Scientist: The site on this TIGR03067 domain-containing protein centres on an alanine-rich helix bordered by charged residues. How does a nanobody grip a surface offering so many bare methyl groups?

The target sequence is: MIRTLPLIVIAVALFSGHAAGAQPLTNDDLHGTWTLDEKAATKDQAAAVAAAKAVESFGIVLTTRIARVVFETDGMVAGMWRLDDATATTATLVVQPRGGEERRYALTIDGERMTVAEAPGGLPLIRAKR

The starting nanobody is: QVQLQESGGGLVQAGGSLRLSCTTSGLTSSTFVISWFRQAPGEEREFVGAISWSGSKTDYADSVKGRFTISRDNAKNTFYLQMNSLKTEDTAVYYCAAVKLGAATPFRLFEYWGQGTQVTVSS

Colleague: Every structure and outcome here is a computational prediction, and none comes from an assay. Numbering runs sequentially along each chain, without an antibody scheme. Each step edits the best design so far, which we call the reference.

Scientist: First come serine in place of Thr31 in CDR1 and leucine in place of Phe107 in CDR3. The threonine grazes target Thr73, and the phenylalanine rests against target Glu118, Ala119 and Pro120. What is the expected affinity change?

Colleague: None to speak of, so the reference stays. Serine still grazes Thr73, while leucine meets target Phe71 and Ala119. Keeping a hydroxyl and a hydrophobic group may be enough.

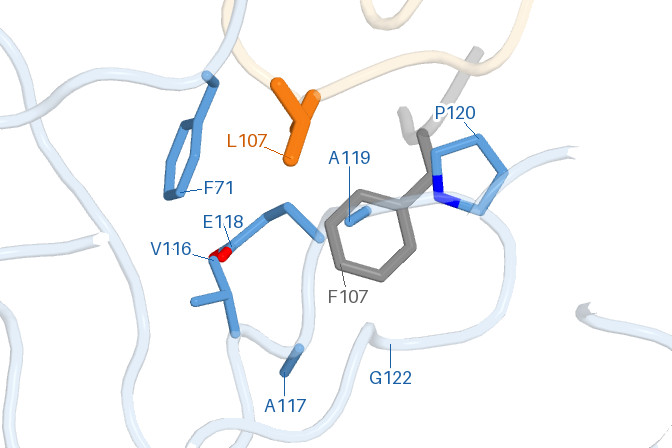
Leucine in place of binder Phe107, near target Phe71 and Val116 through Pro120, with the old side chain gray, the new one orange and target residues blue. In every panel, a dashed line is a polar contact in that particular model; the description keeps to bonds found in a majority of the models.

Scientist: In CDR3, Val99 lies against target Ala47 and Ala51. Does threonine in its place disrupt association?

Colleague: No, predicted association is promoted, and this becomes the reference. Threonine touches the same alanines, while binder Phe107 loses target Ala119. The edit adds a hydroxyl to a similar shape, but the contacts don't explain the gain.

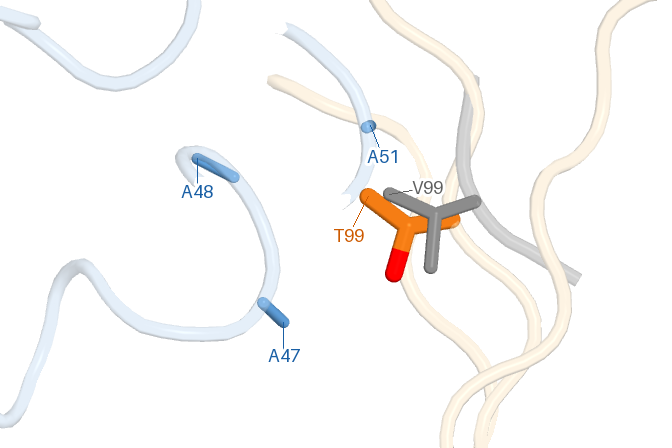
Threonine in place of binder Val99, beside target Ala47, Ala48 and Ala51.

Scientist: Leu101 in CDR3 nestles among target Ala51, Ala52, Phe58 and Pro120. Is arginine in its place likely to reinforce the interaction?

Colleague: No, it is likely undermined badly, and no reliable pose emerges. A long, charged side chain probably suits this nonpolar patch poorly.

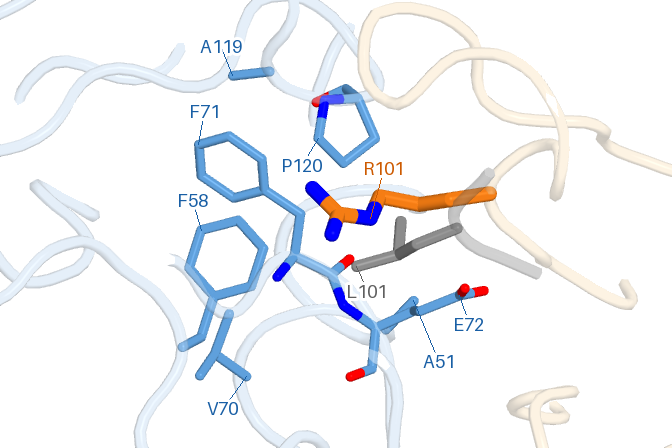
Arginine in place of binder Leu101, overlaid on the earlier pose near target Ala51, Phe58 and Pro120.

Scientist: Rate two CDR3 edits together: isoleucine in place of Pro106, which has no stable target contact, and valine in place of Leu109, which touches target Ala48 and Gly121.

Colleague: Beneficial, most likely, and both carry forward. Isoleucine finds no lasting partner, valine meets target Ala48 and Pro120, and binder Val33 gains target Ala50. The loop may settle better, though neither edit can be credited alone.

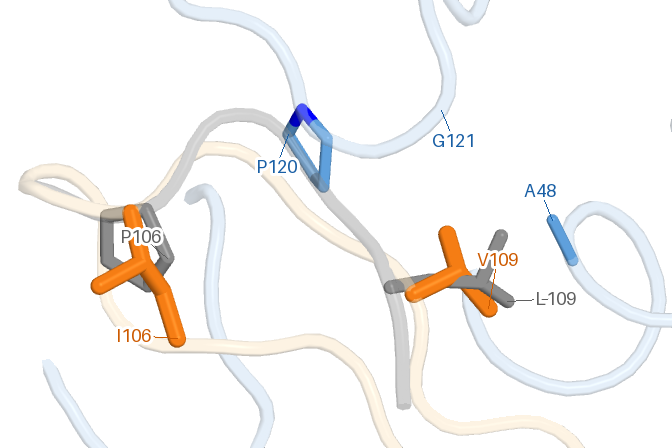
Isoleucine in place of binder Pro106 and valine in place of Leu109, with target Ala48, Pro120 and Gly121.

Scientist: Quick sanity check on tyrosine in place of Phe32, a CDR1 residue without a consistent target contact: gain, loss, or wash?

Colleague: A predicted wash, so it isn't kept. Tyrosine doesn't engage the target either, presumably leaving its hydroxyl little to contribute.

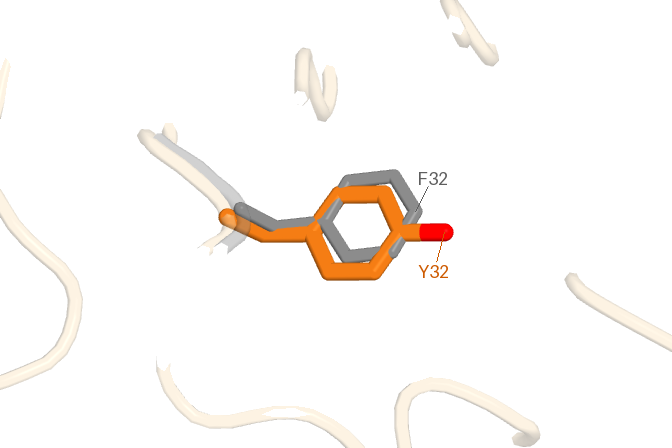
Tyrosine in place of binder Phe32, with no target residue close enough to show.

Scientist: Judge leucine in place of Phe107 on its own, with that binder ring now touching target Glu118. Does binding drop?

Colleague: No, modelled binding holds steady, and the reference is unchanged. Leucine makes no persistent contact, suggesting that the ring contributes little in this pose.

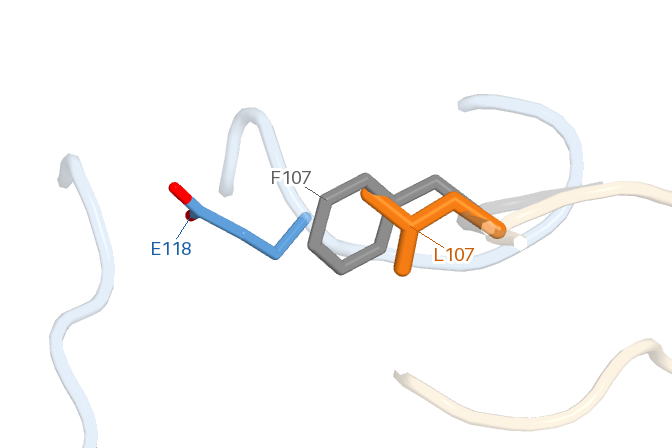
Leucine in place of binder Phe107, near target Glu118.

Scientist: Binder Thr31 now rests against target Thr73 and Asp74. What affinity change is expected with isoleucine in its place?

Colleague: A large decrease, with no dependable pose. Since serine is tolerated in the earlier pair, this polar target loop may prefer a small, hydroxyl-bearing neighbour.

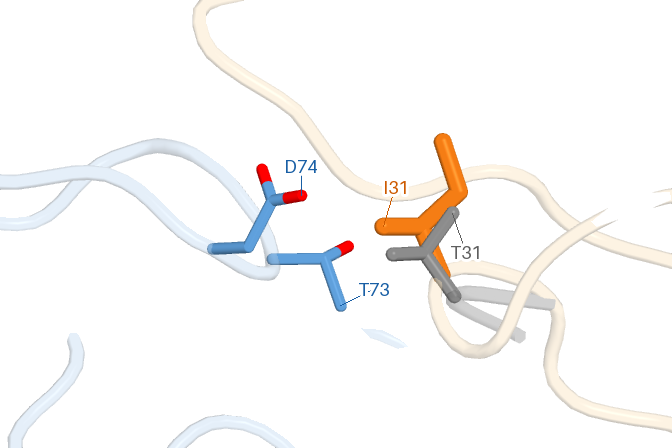
Isoleucine in place of binder Thr31, overlaid on the earlier pose beside target Thr73 and Asp74.

Scientist: The binder's Ala50, in CDR2, just brushes the target's own Ala50. Does leucine at that binder position disrupt association?

Colleague: Yes, predicted association is severely disrupted. Leucine presses against target Ala50, and binder Val33 trades that alanine for target Ala54. The added bulk may nudge the helix out of place.

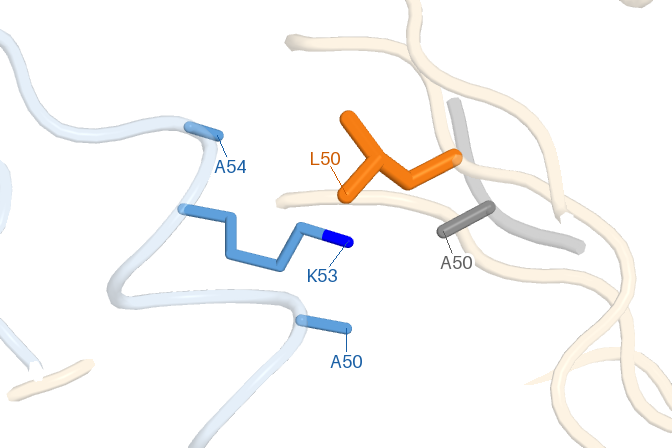
Leucine in place of binder Ala50, facing target Ala50, Lys53 and Ala54.

Scientist: Take methionine in place of Val33 in CDR1, with asparagine in place of Phe107. The valine touches target Ala50 and Ala51, the phenylalanine target Glu118. Is the interaction likely to be reinforced?

Colleague: No, likely much undermined. Yet methionine adds target Ala54, asparagine keeps Glu118 and hydrogen-bonds to the backbone of target Ala117, and binder Lys57 bonds to the backbone of Ala54. These contacts don't account for the loss, and the two edits' effects can't be separated.

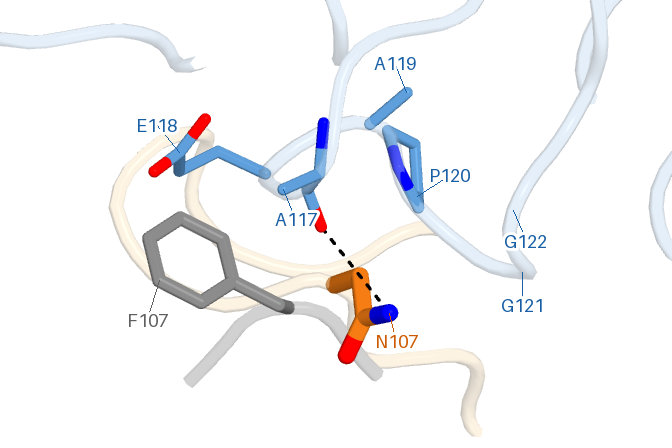
Asparagine in place of binder Phe107, near target Ala117 through Gly122.

Scientist: Rate asparagine in place of Ser35, a CDR1 residue that skims target Ala50.

Colleague: Very harmful, most likely. Asparagine only grazes target Ala47 and Ala50, and binder Thr99 loses target Ala51. There may be too little room for an amide.

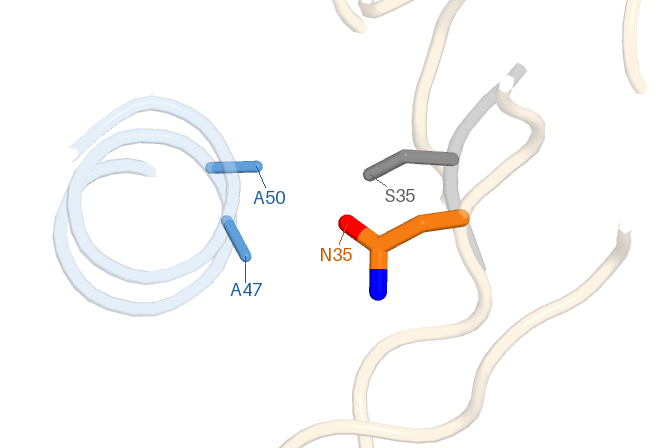
Asparagine in place of binder Ser35, beside target Ala47 and Ala50.

Scientist: Back to binder Ala50 and its light touch on target Ala50. With glutamine in its place, is it gain, loss, or wash?

Colleague: A large predicted loss, with no trustworthy pose. Polar glutamine and nonpolar leucine both fare badly, which points to size as the problem.

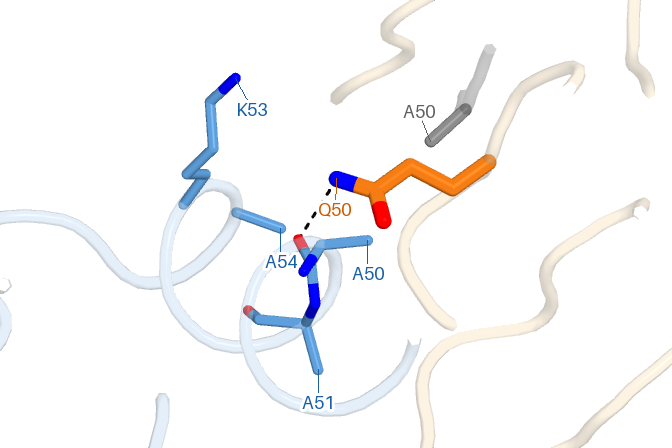
Glutamine in place of binder Ala50, with target Ala50, Ala51, Lys53 and Ala54.

Scientist: Judge phenylalanine in place of Thr105, a CDR3 residue just reaching target Arg103. Does binding drop at this step?

Colleague: No, computed binding holds steady, and threonine stays. The ring finds no stable target contact, so it may simply face solvent.

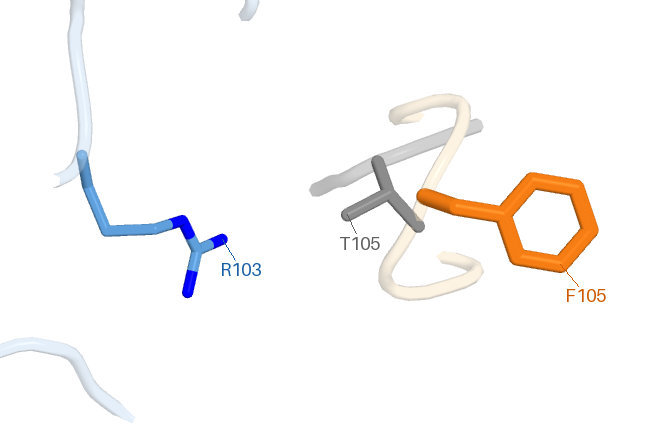
Phenylalanine in place of binder Thr105, near target Arg103.

Scientist: Binder Leu101 still contacts target Ala51, Ala52, Phe58 and Pro120. What is the expected affinity change with isoleucine in its place?

Colleague: A large decrease. Isoleucine keeps those partners and adds target Glu72, so lost contacts aren't the explanation. Taken with arginine, it suggests that leucine's shape matters as well as its nonpolar character.

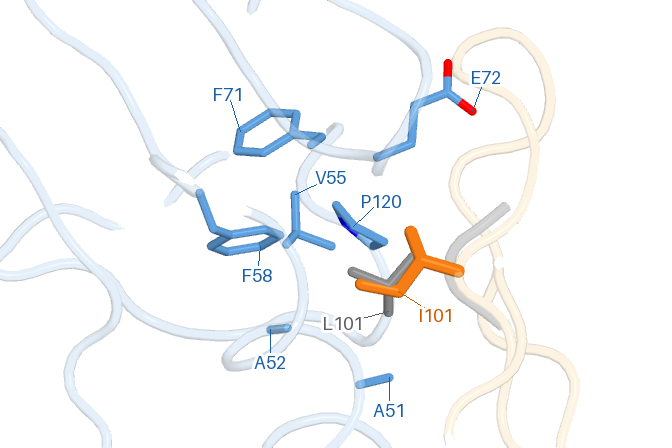
Isoleucine in place of binder Leu101, among target Ala51, Ala52, Phe58, Glu72 and Pro120.

Scientist: Does aspartate in place of binder Val109, which sits against target Ala48 and Pro120, disrupt association?

Colleague: Yes, it is predicted to disrupt it sharply. Aspartate keeps Pro120 and hydrogen-bonds to the backbone of target Gly121, but loses Ala48. That bond probably can't repay the cost of partly burying a charge where leucine and valine both fit.

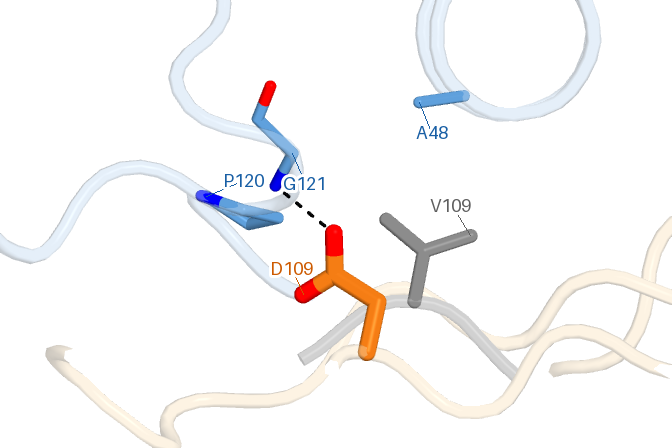
Aspartate in place of binder Val109, beside target Ala48, Pro120 and Gly121.

Scientist: Binder Val33 leans on target Ala50 and Ala51. Is asparagine in its place likely to reinforce the interaction?

Colleague: No, it is likely weakened greatly, and the binder can't be placed with confidence. The alanine methyls presumably offer an amide nothing to replace its bonds to water.

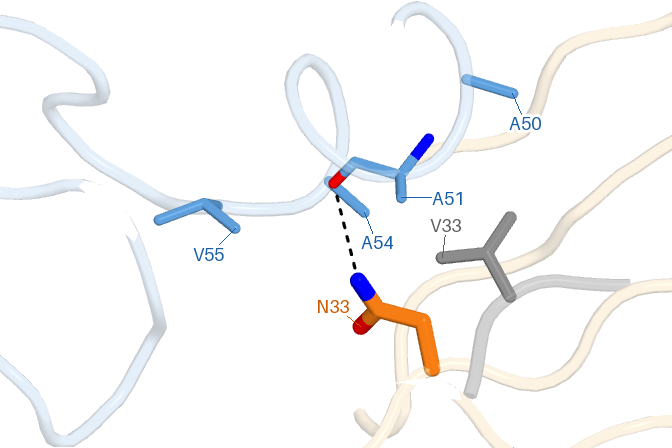
Asparagine in place of binder Val33, with target Ala50, Ala51, Ala54 and Val55.

Scientist: Rate tyrosine in place of Phe110, a CDR3 residue with no lasting target contact.

Colleague: Beneficial, most likely, and it becomes the reference. Tyrosine has no stable target contact either, but the pose shifts. Binder Phe47 meets target Ala50, the backbone of binder Ala104 hydrogen-bonds to target Arg103, and binder Thr105 pairs backbones with target Arg104. Meanwhile binder Val33, Leu101 and Phe107 lose target Ala50, Phe58 and Glu118, respectively. The effect seems indirect, perhaps through the way CDR3 sits.

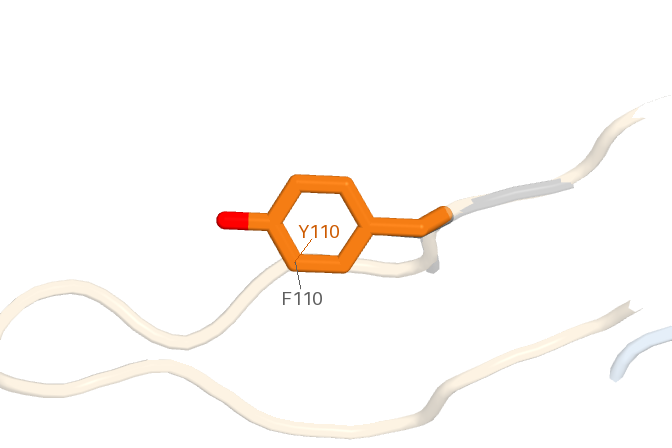
Tyrosine in place of binder Phe110, with the old binder overlaid on the new pose and no target residue close enough to show.

Scientist: Which design is best overall?

Colleague: The one carrying Thr99, Ile106, Val109 and Tyr110, which is predicted to bind far better than the start, with a confidently modelled interface.

Its sequence is: QVQLQESGGGLVQAGGSLRLSCTTSGLTSSTFVISWFRQAPGEEREFVGAISWSGSKTDYADSVKGRFTISRDNAKNTFYLQMNSLKTEDTAVYYCAATKLGAATIFRVYEYWGQGTQVTVSS

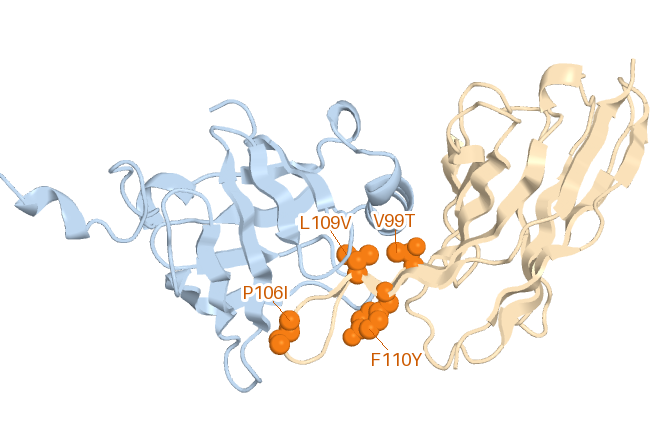
The whole final complex, with the target pale blue, the binder pale orange and side chains that differ from the start as orange spheres.

Scientist: So what does this target want from a binder?

Colleague: The predictions favor a close, mostly nonpolar fit over the helix alanines, supplied by binder Val33, Thr99, Leu101 and Val109, with framework Phe37 and Phe47. Polar contacts surround it. Binder Lys57 and Asp59 form salt bridges with target Glu56 and Lys53, and the CDR3 backbone hydrogen-bonds to target Thr73, Arg103 and Arg104. Tyrosine is favored at binder position 110. Binder Phe107 ends up against target Phe71, Glu72, Tyr105 and Val116, so its earlier tolerance of leucine may no longer hold.

On the binder, the predictions favor small residues at 35 and 50, a small hydroxyl-bearing one at 31, and leucine specifically at 101. They argue against an amide at 33, charge at 101 or 109, and extra bulk against the helix, even when it adds contacts.